# Fitting a minibinder to a DUF1232 protein

We started with a 91-residue helical minibinder resting against a largely helical surface of its target, a DUF1232 domain-containing protein from Acidobacteriota. Every structure and binding outcome here was computed, not measured.

The target, possibly one domain of the protein: MTTKAAEPCVVSFYSTLQTRVDAWLASNEAVRFPHAKLYRHLPELYRFLVELALDPRVPEQERTCTLSAIKYVVAPYDLIPEAVVGTSGFRDDLVLAAMMVDRLCEACGPLPVDEHWPGAGDPREIARTILEAATGIIGTDICQRLRAWLPA

The starting binder: RRRLRRRLRRVLRRLLRFPERYDTETFLSILFDANYLFNHDDQPDFPELFQPILDYLYEAFKKAMKDDPEEIEEFREEIEEVREEFRREFQ

Predicted structure:
Amino acid sequence: MTTKAAEPCVVSFYSTLQTRVDAWLASNEAVRFPHAKLYRHLPELYRFLVELALDPRVPEQERTCTLSAIKYVVAPYDLIPEAVVGTSGFRDDLVLAAMMVDRLCEACGPLPVDEHWPGAGDPREIARTILEAATGIIGTDICQRLRAWLPA
Amino acid sequence: RRRLRRRLRRVLRRLLRFPERYDTETFLSILFDANYLFNHDDQPDFPELFQPILDYLYEAFKKAMKDDPEEIEEFREEIEEVREEFRREFQ
Repeated sequence: MTTKAAEPCVVSFYSTLQTRVDAWLASNEAVRFPHAKLYRHLPELYRFLVELALDPRVPEQERTCTLSAIKYVVAPYDLIPEAVVGTSGFRDDLVLAAMMVDRLCEACGPLPVDEHWPGAGDPREIARTILEAATGIIGTDICQRLRAWLPA
Repeated sequence: RRRLRRRLRRVLRRLLRFPERYDTETFLSILFDANYLFNHDDQPDFPELFQPILDYLYEAFKKAMKDDPEEIEEFREEIEEVREEFRREFQ
């Protein structure tokens, strides 16, 4: 049984994430960054991962990887000392989410994906677009470290 | 607030150390709860949610670690230290 405290904590996380994304997109850094618009997908991608992690149709190996990705973005680095430290902010989170979504879309049939995607467009195309830009977002070294965080 | 954060860090690291001991729904709940306690002390409902969330985390840990009473007792002691520090700061 989920307590009422879990609902406010989830709402606070997503609300804060949305606020941070919006603030960053309004910043001078984002104006100069050619991949900035992809960051709008970040809250939807992580909500999608949470829904898929709870879906019993997702294979157990994929569920474990999905939980690792969720842990990476939700837990502060101070709480997971073994985590791969990448760049600060959203860059690692966006690429990691796209890596896991791409993997889940390959591993699962269309029904779990279609039932849980909360946004507009196609999550497969969104993940692919982010991954094609990933080296430009975080560089090759960080991409390799993030892939190692998600066991194959 | 630095003392509370330090004590929280210790408790929350212990809570999240063995994800496999929890079912998926419970793990996600404690993960979001841990983030809330650690990063959202500026929210208006934080003072009234703090102790109920700690209660939930303690019960989840007890269930997950029921075969290790020494670990449960250490966690209980750390939780009580966090409660006392919270009371000192948020009277």

The binder's second helix made most of the contacts, with Leu28 and Phe32 against a hydrophobic patch running from the target's Val10 and Phe13 to Leu54 and Ile70. Its first helix reached the target's Asp78 and Leu79, and its third lay near the target's N-terminus.

## 1. L28M and I53E

In the second helix, Leu28 touched the target's Leu54, Leu67 and Ile70; in the third, Ile53 touched Ala5 and Cys9. Together, L28M and I53E were predicted to be strongly destabilizing for binding. No reliable pose emerged. Losing leucine's shape or placing a charge against nonpolar residues could each have been responsible.

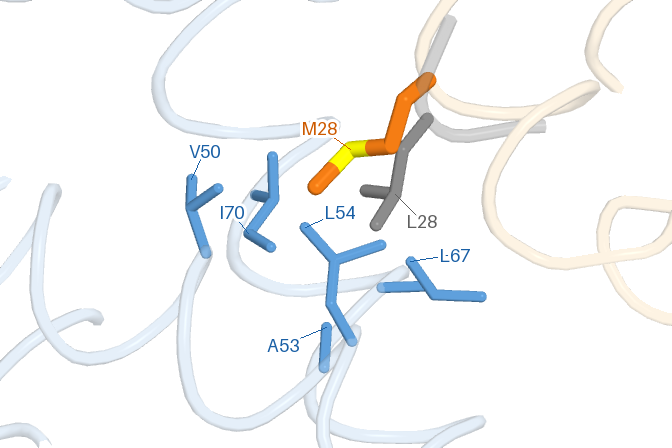
L28M near the target's Leu54, Leu67 and Ile70, with the old side chain gray, the new one orange and target residues blue. These views use one predicted model apiece and draw its polar contacts as dashes; the text goes by what most predictions agree on, which may be fewer bonds.

## 2. L31F

The binder's Leu31, also on the second helix, lay against Ile70, Lys71, Val74 and Ala75. The prediction placed L31F far below the starting design. The ring kept Val74 but otherwise turned to Phe13, and the binder's Phe32 lost Val74, suggesting crowding between neighbors.

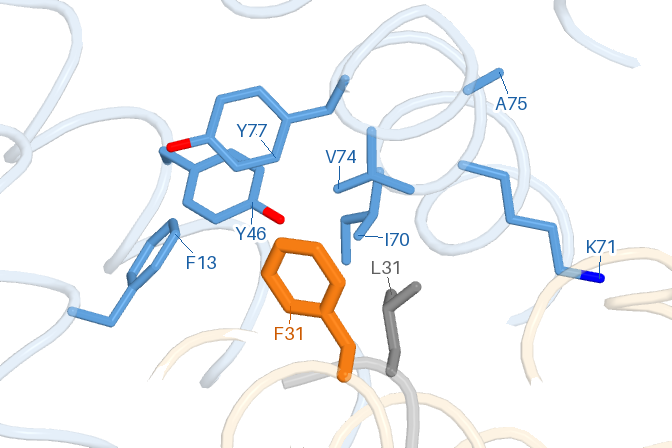
L31F with the target's Phe13, Ile70, Lys71 and Val74.

## 3. L28Y

Next, Leu28 alone was replaced in its seat among the target's Leu54, Leu67 and Ile70. Following L28Y, predicted binding was greatly reduced. The binder found no dependable placement. This aliphatic site probably suited leucine's shape better than a large ring with a hydroxyl.

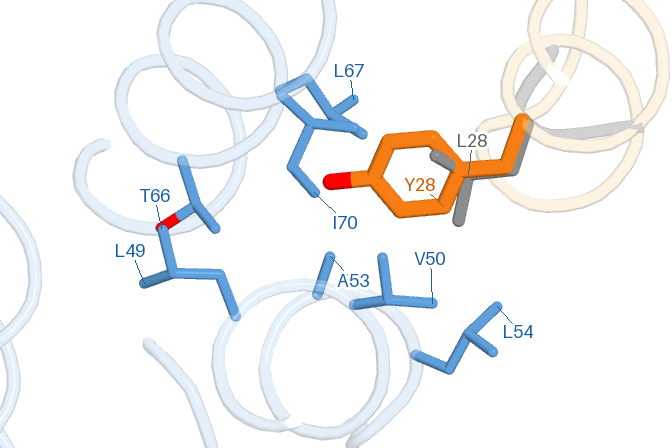
L28Y overlaid on the earlier pose, near the target's Leu54, Leu67 and Ile70.

## 4. F27Y

One position earlier, the binder's Phe27 leaned on Lys71. Under F27Y, the expected affinity moved upward, and we carried this replacement forward. Tyrosine contacted Leu67 instead, while the binder's Leu31 lost Val74 and Ala75. The ring may have sat better there, though the contacts did not clearly explain the gain.

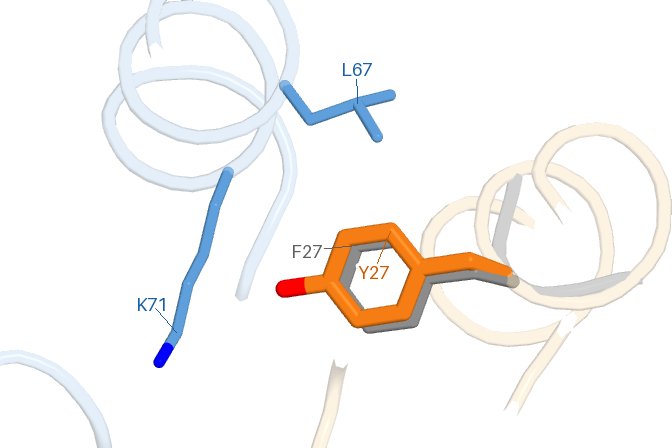
F27Y beside the target's Leu67 and Lys71.

## 5. T24D, D33Y and H40F

On the binder's second helix, Thr24 met Ala53, Arg63 and Leu67, and Asp33 grazed Ala5, Ala6 and Cys9. Its loop residue His40 touched Ser12 and Thr16. The computed verdict on T24D, D33Y and H40F was strong destabilization.

Yet Asp24 formed a salt bridge with Arg63, Tyr33 hydrogen-bonded to the backbone of Ala5 and Ala6, and Phe40 kept histidine's partners. The binder's Phe32 lost Tyr14 and its Leu49 lost Pro8, so the new polar bonds may have come at the expense of packing.

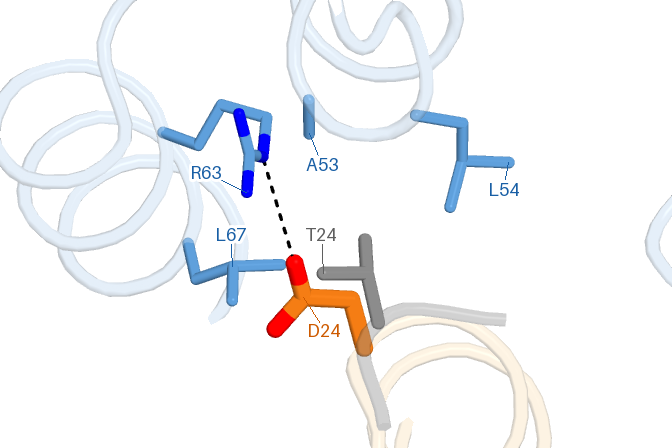
T24D with the target's Ala53, Arg63 and Leu67.

## 6. D33W

This design changed only the binder's Asp33, which skimmed Ala5, Ala6 and Cys9. Modelling put D33W far below the best design so far. Tryptophan reached Ala5 and Cys9, but the pose shifted, and the binder's Phe32 lost Tyr14 and Val50. The bulky ring probably levered the helix out of position.

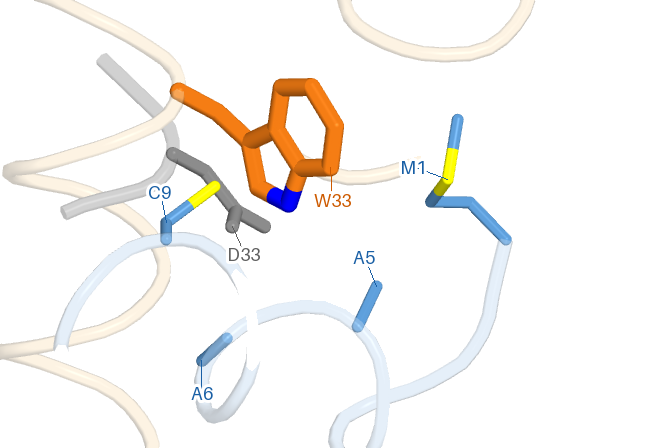
D33W facing the target's Ala5, Ala6 and Cys9.

## 7. Y36L

Farther along that helix, Tyr36 covered the target's Cys9 and Ser12. After Y36L, modelled binding was reduced. Leucine kept only Cys9, and the binder's His40 also lost Ser12. Although its Asn35 gained a backbone hydrogen bond to Val74, the smaller side chain seemed to leave too much surface uncovered.

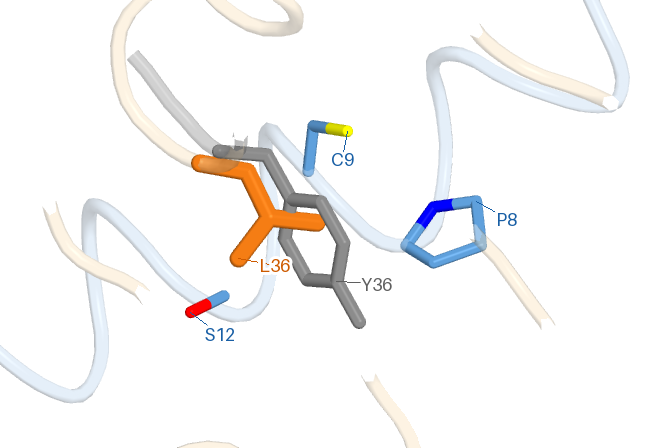
Y36L near the target's Cys9 and Ser12.

## 8. Y56F and K62E

In the best design so far, the third helix's Tyr56 and Lys62 had no lasting target contacts. Under Y56F and K62E, predicted affinity hardly moved, and neither was kept. The new residues made no stable contacts either, which likely explained the indifference to a lost hydroxyl and a reversed charge.

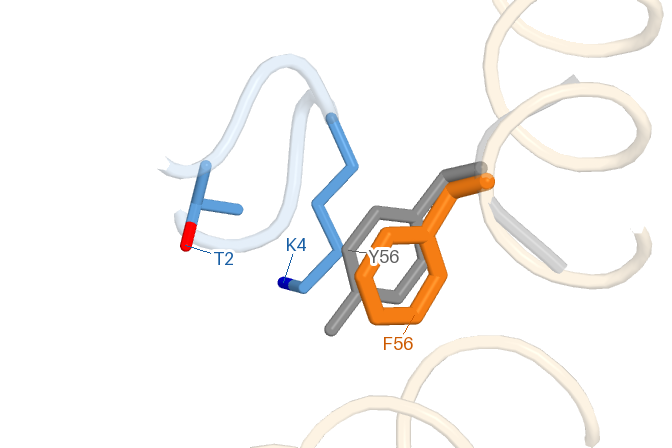
Y56F with the target's Thr2 and Lys4.

## 9. R5Y, Y27H and L31F

The first helix's Arg5 brushed Asp78, while the binder's Tyr27 touched Leu67 and its Leu31 touched Ile70 and Lys71. R5Y, Y27H and L31F were predicted to destabilize binding severely. Tyr5 had no regular partner, His27 kept Leu67, and Phe31 lost Ile70. L31F was a plausible culprit, having fared badly alone.

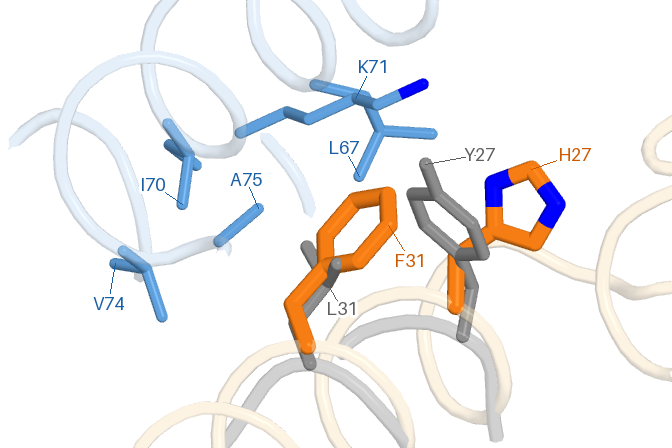
L31F and Y27H near the target's Leu67, Ile70 and Lys71.

## 10. S29Y, A34M and N35V

Along the second helix, Ser29 grazed Ala6, Ala34 grazed Pro76, and Asn35 rested on Val74. The calculation placed S29Y, A34M and N35V far below the best design so far. No trustworthy pose remained. Added bulk or valine's poorer fit in helices might have mattered, but we could not separate them.

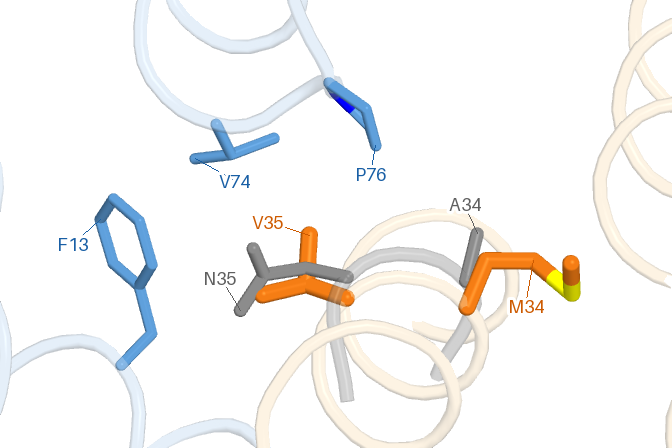
N35V and A34M with the target's Phe13, Val74 and Pro76.

## 11. L12K, F32L and D33Y

The binder's Leu12 touched Leu79, and its Asp33 skimmed Ala5, Ala6 and Cys9. Its Phe32 nestled among Cys9, Val10, Phe13, Tyr14, Val50 and Val74. Following L12K, F32L and D33Y, predicted binding fell steeply, with no convincing pose. Shrinking the central ring was one suspect, alongside the charge at 12 and the bulk at 33.

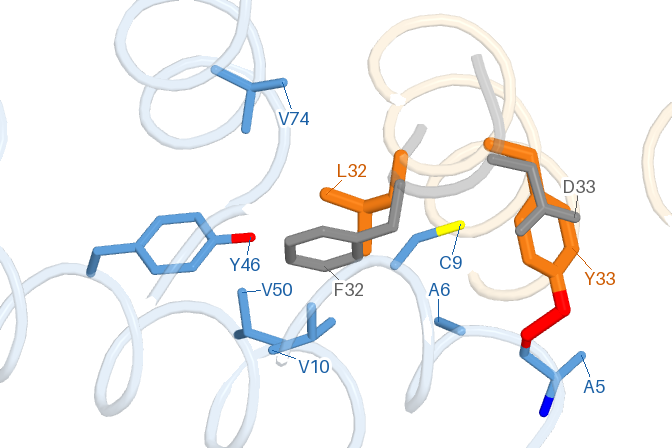
F32L and D33Y near the target's Ala5, Cys9, Val10, Val50 and Val74.

## 12. L12F, Y22F and D33M

Again the binder's Leu12 lay on Leu79 and its Asp33 just reached Ala5, Ala6 and Cys9; the loop residue Tyr22 had no consistent partner. Under L12F, Y22F and D33M, computed affinity rose, and all three were carried forward.

Phe12 kept Leu79, Phe22 stayed uninvolved, and Met33 settled against the residues aspartate had only grazed. The binder's Thr24 also gained Leu54. Flexible, nonpolar methionine may have fitted where rigid rings had not, though its contribution was not isolated.

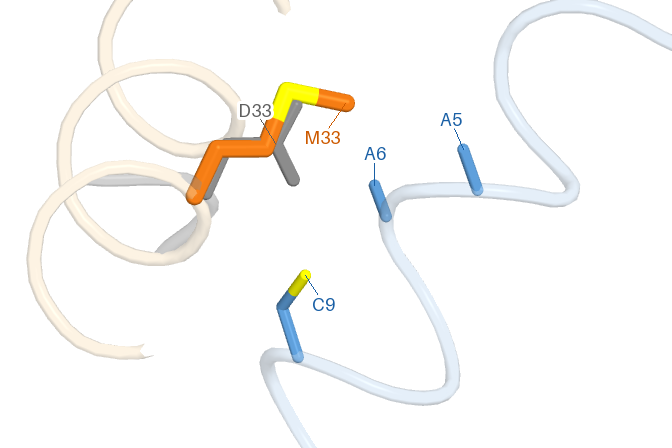
D33M beside the target's Ala5, Ala6 and Cys9.

## 13. R9E and A34F

The first helix's Arg9 formed a salt bridge with Asp78 and touched Leu79, while the binder's Ala34 now met Pro76. R9E with A34F was modelled as strongly destabilizing. Neither new residue held a contact, the pose shifted, and the binder's Arg13 lost its hydrogen bond to the Asp78 backbone. Repulsion from Asp78 or crowding at Pro76 could have been the cause.

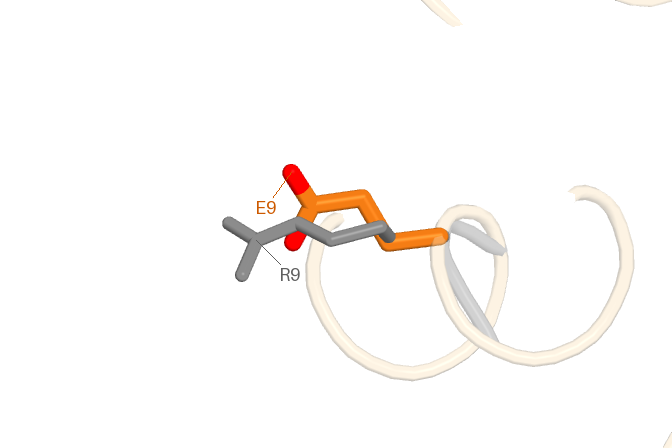
R9E with the old binder overlaid on the new pose and no target residue near enough to draw.

## 14. H40N and V82A

The binder's His40 touched Ser12 and Thr16, whereas Val82, in its fourth helix, had no persistent target contact. The prediction put H40N with V82A above the best design so far, and both were kept.

Asn40 only brushed Ser12, and Ala82 remained uninvolved. Elsewhere, the binder's Asn35 hydrogen-bonded to the Val74 backbone and its Tyr56 reached Ala5. Any benefit was probably indirect, through how the helices settled.

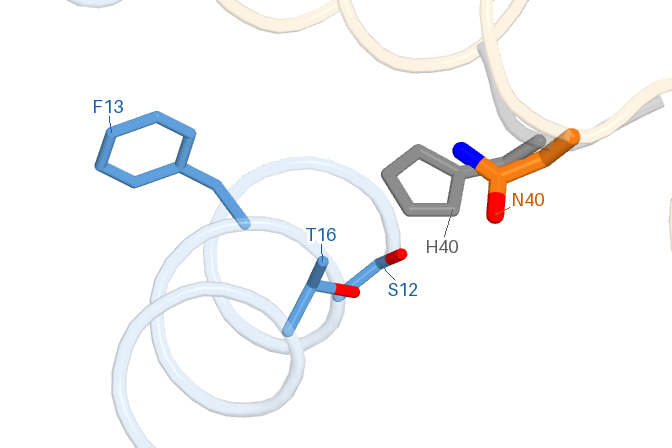
H40N with the target's Ser12, Phe13 and Thr16.

## 15. R9F, T24M and L49F

The binder's Arg9 paired with Asp78, its Thr24 met Ala53, Leu54 and Leu67, and its third-helix Leu49 touched Pro8. After R9F, T24M and L49F, expected binding was reduced. Phe9 lay on Asp78 and Leu79, Met24 added Arg63, and Phe49 kept Pro8. The extra packing apparently could not repay the lost salt bridge and the loss of the binder's Arg13 hydrogen bond.

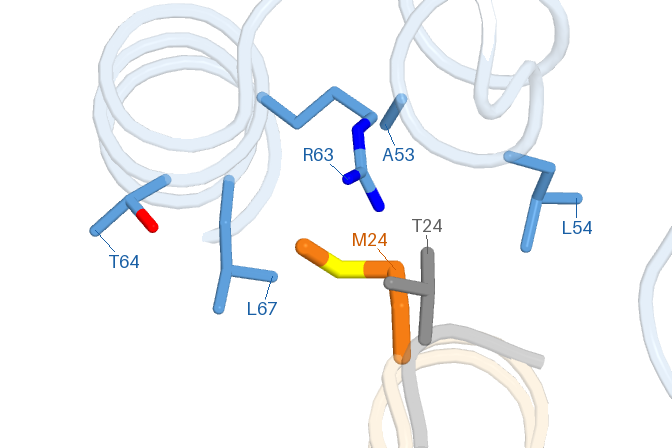
T24M among the target's Ala53, Leu54, Arg63 and Leu67.

## 16. R5V, F12I and L31M

By now the binder's Arg5 also formed a salt bridge with Asp78; its Phe12 touched Leu79 and its Leu31 touched Lys71. Under R5V, F12I and L31M, predicted affinity moved downward. Val5 lost contact, Ile12 kept Leu79, and Met31 merely grazed Lys71, Val74 and Ala75. Both the missing charge pair and looser packing could have contributed.

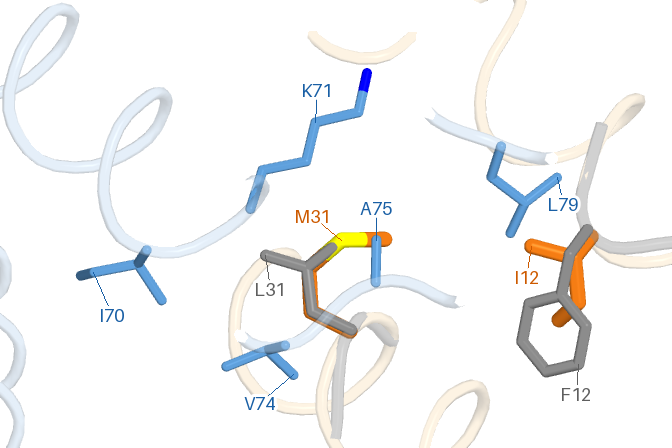
L31M and F12I with the target's Lys71, Val74, Ala75 and Leu79.

## What this target wanted

Design 14 was the best overall, carrying L12F, Y22F, F27Y, D33M, H40N and V82A. It had a confidently modelled interface and was predicted to bind far better than the start.

Its sequence: RRRLRRRLRRVFRRLLRFPERFDTETYLSILFMANYLFNNDDQPDFPELFQPILDYLYEAFKKAMKDDPEEIEEFREEIEEAREEFRREFQ

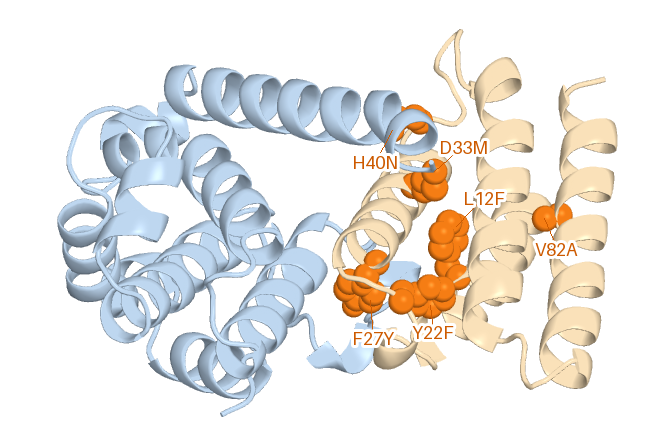
The final complex, with the target pale blue, the binder pale orange and side chains changed from the start as orange spheres.

The predictions favored a closely fitted second helix on the binder: leucines at 28 and 31, Phe32 in the central hydrophobic patch, Tyr27 against Leu67, and Tyr36 over Cys9 and Ser12. With less certainty, since these changed only in groups, they favored Met33 against the target's Ala5 and Ala6, a nonpolar Phe12 on Leu79, and arginines at 5 and 9 facing Asp78. The binder's Arg13 and Asn35 supplied hydrogen bonds to the target's backbone.

They argued against large rings at binder positions 28, 31 and 33, against shrinking Tyr36, and against designs that gave up a salt bridge to Asp78.